Side-chain recognition between a minibinder and GreA

The starting design was a 64-residue minibinder that sat with its first and third helices against the transcription elongation factor GreA, from the Terrabacteria group.

Target sequence: MNGKHQLTQAGFDKHKRELEKLKTIDRPRNIEALKEARAQGDLSENADYDAARDEQARIENRIKELENILKTAIIIDGNTKSNLGKTLYIEFEDPRQQSRSGEYKLVGSLEADPLKRKISNESPLGKALLNAKAGERVLVKTQSSQFYVVVKSIE

Starting binder sequence: SPYEEYEELKRRQFNIVMRVMAEEGIKKKELSVAKVREIVGPEGYPNASEELLGDVLFAITVLP

Predicted starting complex, target first:
């Protein structure tokens, strides 16, 4: 199992800002603290030096961790409209299809089970719903037909 | 329950149609309610309701 991280766009941006702060503010400040501790003398400043070295380790370890997270992250809602992983309540416009109205969960292809209304983003309905908004009338195209559904809610 | 029985019949007929399509090279665009009935009838479901056959067709062509 590889350790890919799934983040919202907001979560990704938050981690990116933390990384930038660590590199541009915390790391340089810590370097100055190390320099000052060295310049002040050995015995009275061993605790200051040790604290600065502990802080250095924390900063560098966090930078390494964040770089890995951001490098390997999969953004859920990477376009801010993605419904992957969400449950959509849809209504079919065609009266003959009303029994098919209801909840559909949008999942990855490996989790798809059309008989349980777990649809992949590669299915005709899933493609149409992937970036749909609540209240939107959406055209679904299959190989042989097309029809409209209305997204009533998204959870 | 009646709901579970309907869902089980749908599952069985879905699987039959998928198998026969693979064996005979039938493409999804060739399916219709009539074609689904033709496939499942000899497999033990000669009197499947039009609603059930439509749901099987829908599950094969719209949801997979």
């Amino acid at each position: 199992m590889n350790g890919k991280h799934q983040l919202t766009q907001a979560g990704f941006d938050k981690h990116k800002r933390e990384l930038e702060k660590l590199k541009t503010i915390d790391r340089p400040r810590n370097i100055e603290a190390l320099k000052e501790a060295r310049a002040q003398g050995d015995l009275s400043e061993n605790a200051d030096y040790d604290a600065a070295r502990d802080e250095q380790a924390r900063i560098e370890n966090r930078i390494k961790e964040l770089e890995n997270i951001l490098k390997t992250a999969i953004i859920i809602d990477g376009n801010t409209k993605s419904n992957l992983g969400k449950t959509l309540y849809i209504e079919f416009e065609d009266p003959r299809q009303q029994s098919r109205s209801g909840e559909y969960k949008l999942v990855g292809s490996l989790e798809a089970d059309p008989l349980k209304r777990k649809i992949s983003n590669e299915s005709p309905l899933g493609k149409a719903l992937l970036n749909a908004k609540a209240g939107e009338r959406v055209l679904v195209k299959t190989q042989s037909s097309q029809f409209y559904v209305v997204v009533k809610s998204i959870e | 329950s009646p709901y579970e029985e309907y869902e089980e019949l749908k599952r069985r007929q879905f699987n039959i149609v998928m198998r026969v399509m693979a064996e005979e090279g039938i493409k999804k665009k060739e399916l219709s309610v009539a074609k689904v009935r033709e496939i499942v009838g000899p497999e033990g479901y000669p009197n499947a309701s039009e609603e059930l056959l439509g749901d099987v067709l829908f599950a094969i062509t719209v949801l997979p």

On the binder's first helix, Lys10, Arg11 and Phe14 gathered around target Leu115, with Phe14 also reaching Pro114 in the same loop. On the third helix, the Gly54 backbone and Asp55 carboxylate held target Arg100, while Phe58 lay against that arginine and target Phe92. Binder Val62 touched target Phe147 and shared a backbone hydrogen bond with target Leu125. Binder Leu63 nestled among target Tyr104, Pro114, Ile119 and Leu125.

All structures and outcomes described here came from prediction, not from measurement. Each candidate was made from the working design, the best up to that point, and compared with it.

With A48S, the binder was predicted to grip the target about as tightly as the starting design. Neither alanine nor serine made lasting contact from this loop position. A hydrogen bond appeared elsewhere, between the binder's Lys29 backbone and target Gln143, without evident benefit, and the mutation was not kept.

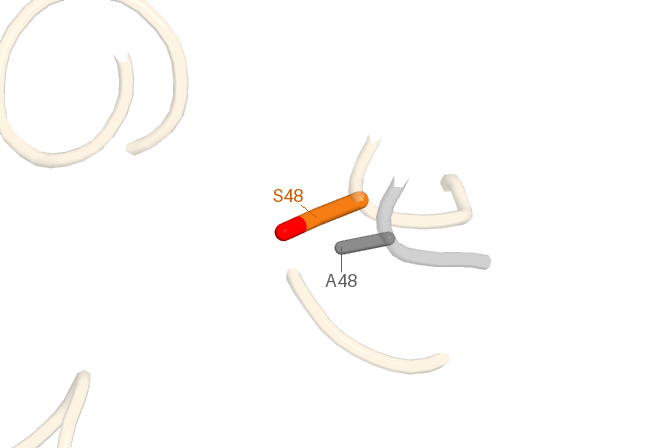
A48S is shown with the old side chain gray and the new one orange; target residues, blue in close-ups, are too distant to appear here. The close-ups each come from a single predicted structure, whose polar contacts are dashed; some don't hold up in repeat predictions, and the text doesn't count them.

E7M made for an essentially unchanged binder in the model. Glutamate and methionine alike only grazed target Leu115 from the first helix, so the more hydrophobic side chain apparently found little to cover. Glu7 stayed.

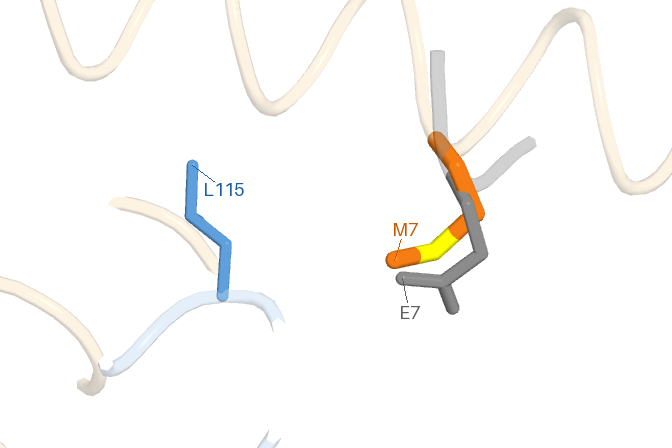
E7M is shown with target Leu115.

According to the prediction, F14I/F58M bound far worse than the working design. The pair removed the aromatic rings that had met target Pro114 and Leu115 on one side and Phe92 and Arg100 on the other, and the binder could no longer be placed reliably. Hydrophobic character alone seemed insufficient, though the two effects could not be separated.

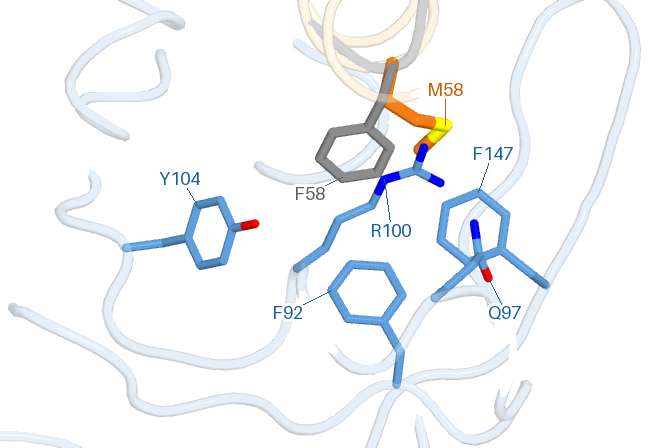
F58M is overlaid on the earlier pose, with target Phe92, Arg100, Tyr104 and Phe147.

The computed effect of D55Y/F58Y on binding was strongly negative. On the third helix, one tyrosine removed the charge that had paired with target Arg100, and the other added a hydroxyl to the ring beside target Phe92. Either could have been costly, but no dependable structure emerged to distinguish them.

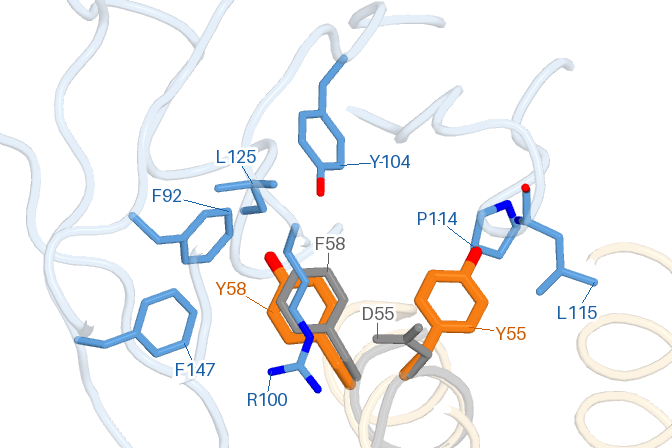
D55Y/F58Y is overlaid on the earlier pose, with target residues including Phe92, Arg100 and Tyr104.

Once L63W was made, the binder was expected to hold the target far more loosely. Leucine had fitted among target Tyr104, Pro114, Ile119 and Leu125 at the end of the third helix. The indole was plausibly too bulky for that hollow, although the variant's placement was uncertain.

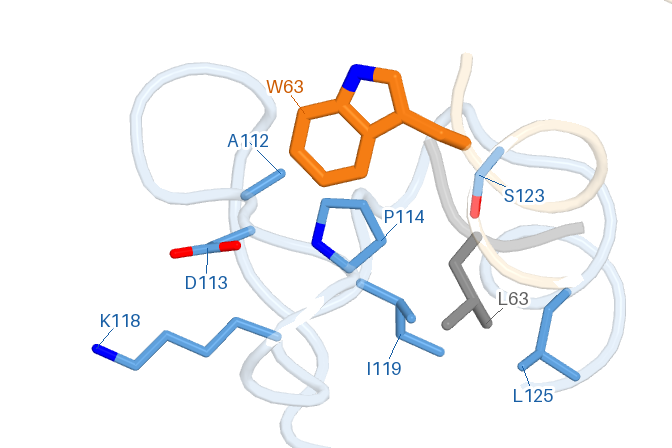
L63W is shown with target residues including Pro114, Ile119 and Leu125.

L63S gave a worse predicted binder, again without a trustworthy arrangement on the target. Small, polar serine would be unlikely to crowd the hollow, but it probably left bare the nonpolar surface that leucine had covered.

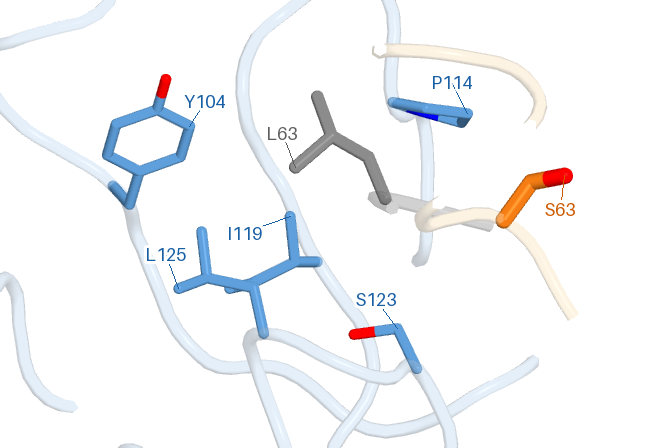
L63S is overlaid on the earlier pose, with target Tyr104, Pro114, Ile119, Ser123 and Leu125.

The F58W variant was modelled as binding far worse than the working design. Phenylalanine had rested against target Phe92 and Arg100, whereas tryptophan yielded no credible complex. Since both are aromatic, the result suggested that ring size and shape mattered here.

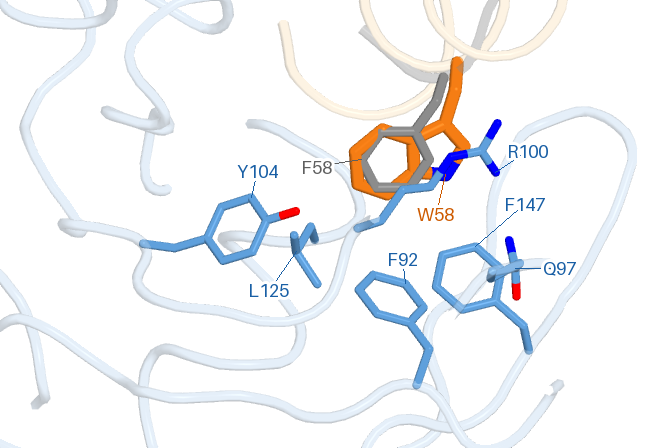
F58W is shown with target residues including Phe92, Arg100 and Phe147.

F14L had a negative effect on predicted binding. Leucine preserved the hydrophobicity of this first-helix position but lacked the flat face that had covered target Pro114 and Leu115. That offered a likely explanation, though the new contacts could not be established. The starting design remained the working design.

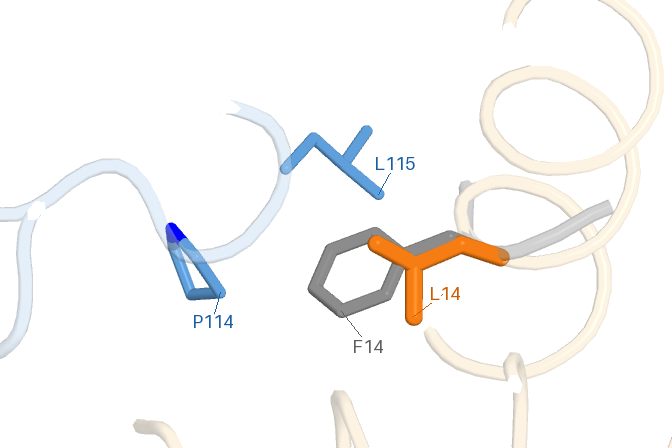
F14L is shown with target Pro114 and Leu115.

With E5R/K10R in place, the binder was predicted to grip the target more tightly. Both positions lay on the first helix, but residue 5 made no steady contact before or after. Arg10 preserved lysine's packing against target Leu115 and added a hydrogen bond to its backbone, a task suited to the guanidinium group. Elsewhere, binder Arg11 gained a salt bridge to target Asp113, and the binder's Lys29 backbone bonded to target Gln143. The contacts pointed toward K10R, but neither mutation was tested alone. Both were carried forward.

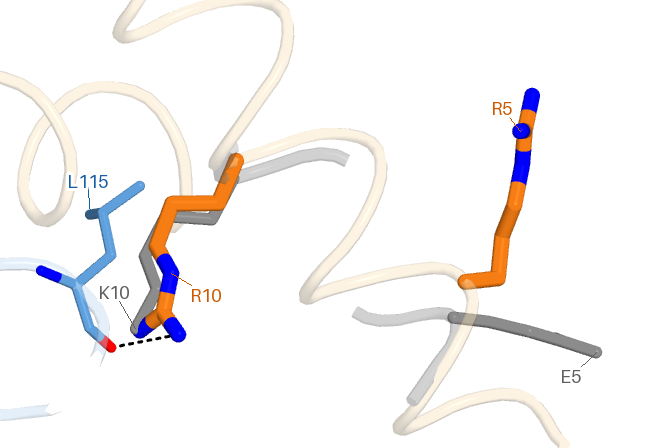
E5R/K10R is shown with target Leu115.

F14I/D55T made for a far poorer binder in the calculation, with no well-defined position on the target. It removed both the ring against target Leu115 and the salt bridge to target Arg100. Both replacements were also beta-branched, a shape that helices tend to disfavor, so several causes were possible.

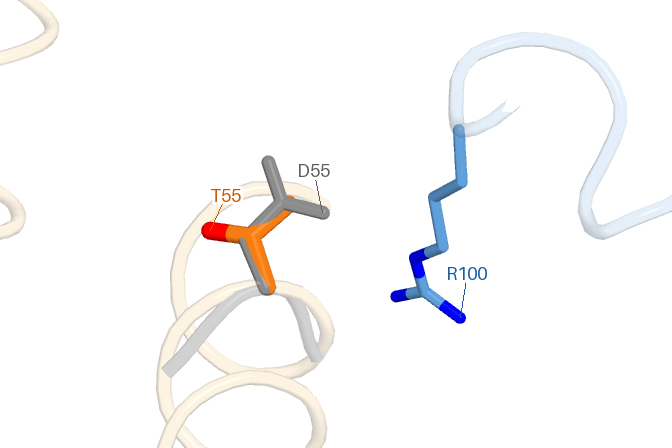
D55T is overlaid on the earlier pose, with target Arg100.

By prediction, K29R bound about as well as the working design. In this binder loop, lysine had formed a backbone hydrogen bond to target Gln143, whereas arginine leaned against the same residue. The exchange appeared roughly even, and Lys29 was retained.

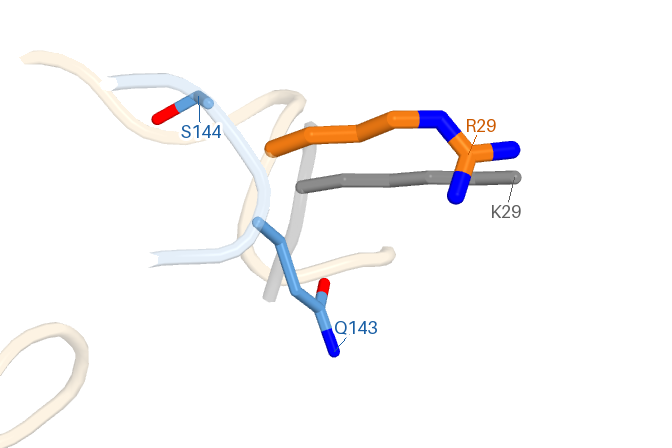
K29R is shown with target Gln143 and Ser144.

The modelled effect of D55E/A59G on binding was sharply negative. Glutamate maintained the salt bridge to target Arg100. Alanine had brushed target Pro114 and Leu115, while glycine brushed only Pro114. Binder Phe14 regained packing against target Pro114, which had lapsed in the working design, but binder Arg11 lost its bridge to target Asp113. These shifts did not clearly explain so large a decline. Glycine may have loosened the third helix, or the longer acid may have fitted less well.

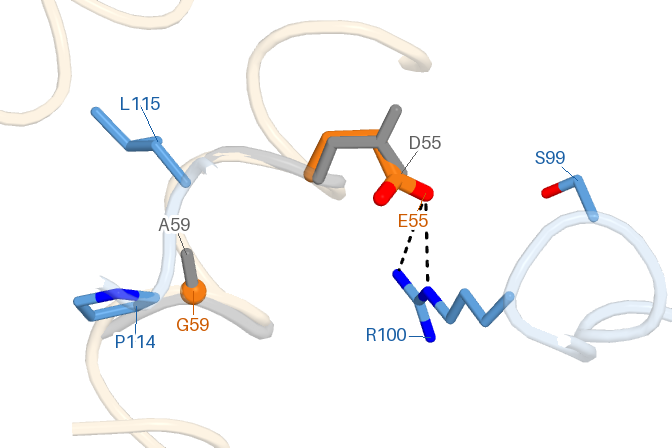
D55E/A59G is shown with target Ser99, Arg100, Pro114 and Leu115.

After F14N/K28M, the binder's expected grip was far looser, and its placement was unresolved. Polar asparagine replaced the ring against target Leu115, while methionine replaced a loop lysine that had only skimmed target Gln143. The earlier F14L result made loss of the ring the likelier cause, without isolating it.

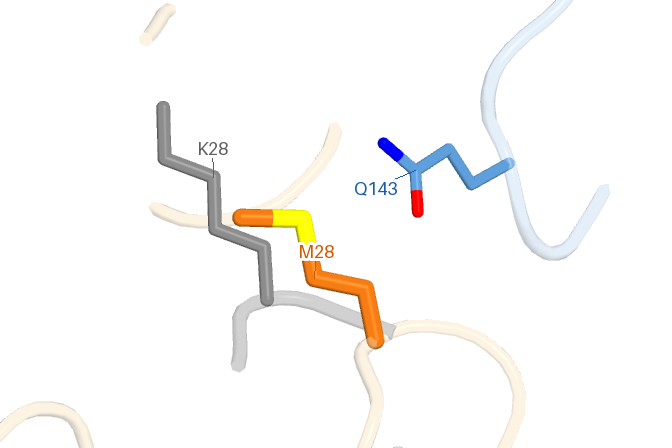
K28M is shown with target Gln143.

R11L produced a weaker binder in the prediction. Leucine still lay against target Leu115 from the first helix, but could not form the salt bridge to target Asp113. That pairing was apparently worth more than any relief from removing a positive charge near target Lys116.

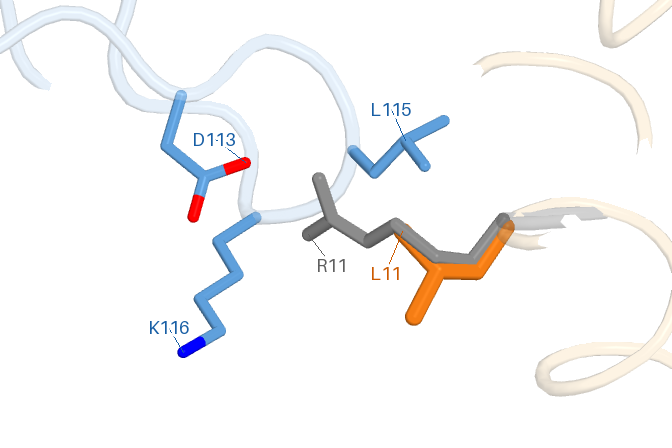
R11L is shown with target Asp113, Leu115 and Lys116.

According to the model, F58Q bound far worse than the working design, and no reliable complex was found. A flexible, polar amide was presumably a poor substitute for the phenyl ring against target Phe92 and Arg100.

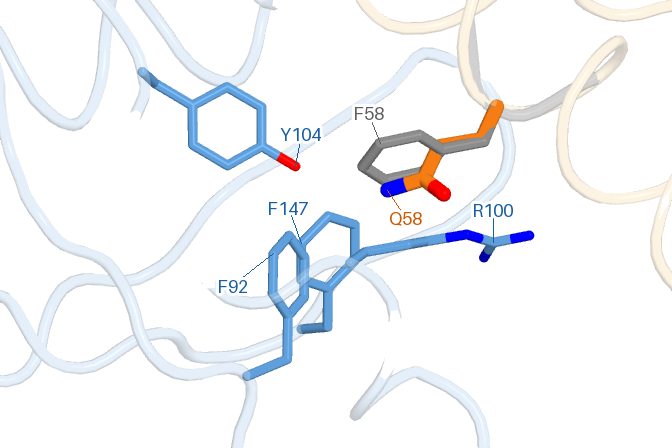
F58Q is overlaid on the earlier pose, with target Phe92, Arg100, Tyr104 and Phe147.

The effect of L63K on computed binding was severely negative. In leucine's place, lysine would have brought a charge into the largely nonpolar hollow around target Ile119 and Leu125. The cost of burying it was a plausible cause, although the bound geometry remained uncertain. The working design still carried only E5R/K10R.

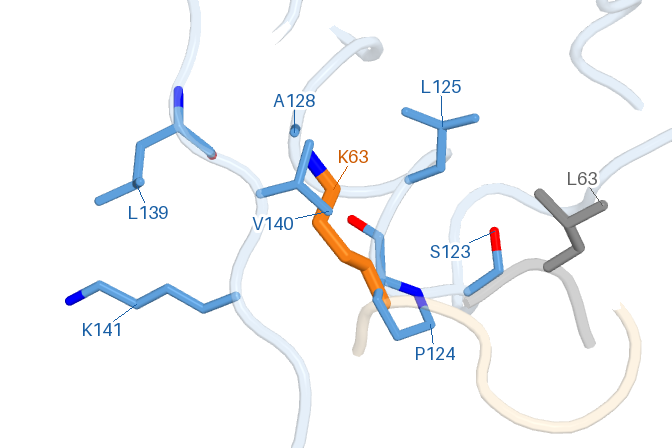
L63K is overlaid on the earlier pose, with target residues including Ser123, Pro124 and Leu125.

Once K28P was introduced, the binder was predicted to hold the target more tightly. Proline settled against target Gln143, which lysine had scarcely reached, and binder Phe14 again covered target Pro114. By restricting the backbone, proline may have steadied the binder's loop in a shape suited to contact. The mutation joined the working design.

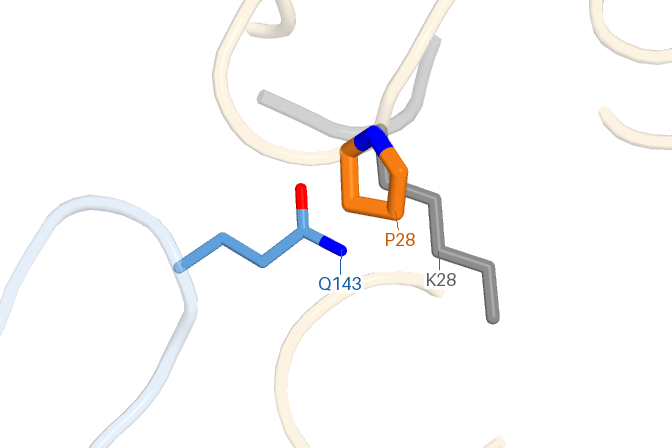
K28P is shown with target Gln143.

P64A made for a better predicted binder and was also kept. At the binder's C terminus, proline had pressed against target Pro124, whereas alanine lightly touched target Pro114, Ser123 and Pro124. These faint contacts did not explain the gain, though a smaller, less constrained end may have helped neighboring Leu63 to settle.

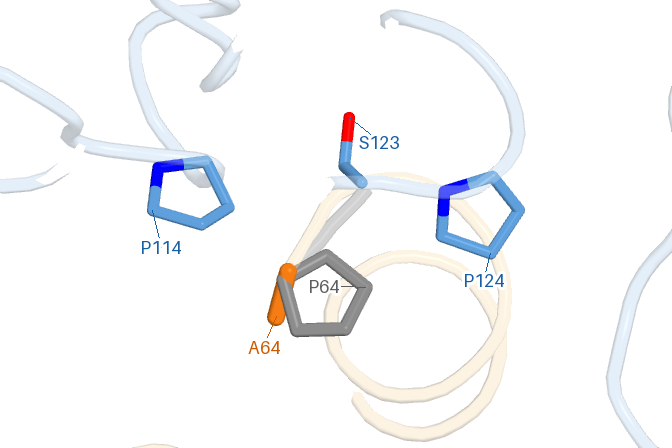
P64A is shown with target Pro114, Ser123 and Pro124.

The best design overall carried E5R/K10R/K28P/P64A. It was predicted to bind far better than the starting design, with a confidently modelled interface. Binder Arg10 still lay against target Leu115, although its hydrogen bond was no longer seen.

Final binder sequence: SPYERYEELRRRQFNIVMRVMAEEGIKPKELSVAKVREIVGPEGYPNASEELLGDVLFAITVLA

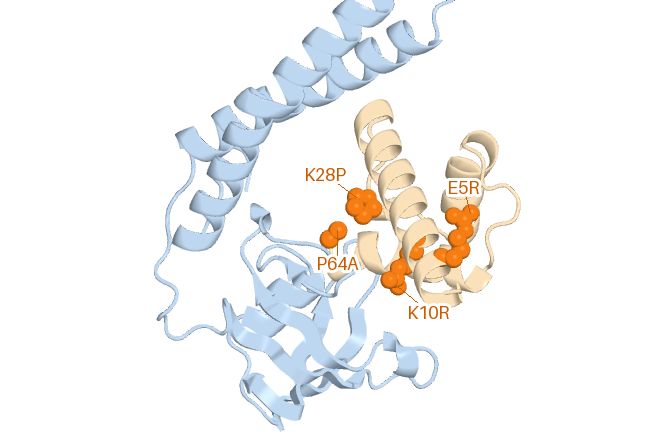
The final complex is shown with the target pale blue, the binder pale orange and the side chains changed by E5R/K10R/K28P/P64A as orange spheres.

The predictions favored a binder with closely sized hydrophobic side chains: Phe14 over target Pro114 and Leu115, Phe58 against target Phe92 and Arg100, and Leu63 in the hollow lined by target Tyr104, Pro114, Ile119 and Leu125. Around these, they favored Arg11 opposite target Asp113. Binder Asp55 remained paired with target Arg100, although it was never varied alone, and the backbone hydrogen bonds from binder Gly54 and Val62 persisted.

The predicted gains came at the margins, from arginines introduced together at binder positions 5 and 10, a loop proline beside target Gln143, and a small terminal residue. The changes to avoid were removing the ring at position 14, enlarging or replacing it at 58, placing a bulky, small polar or charged residue at 63, and giving up the salt bridge at 11. Changing Asp55 or putting glycine in the third helix also looked risky, though only on the evidence of paired mutations.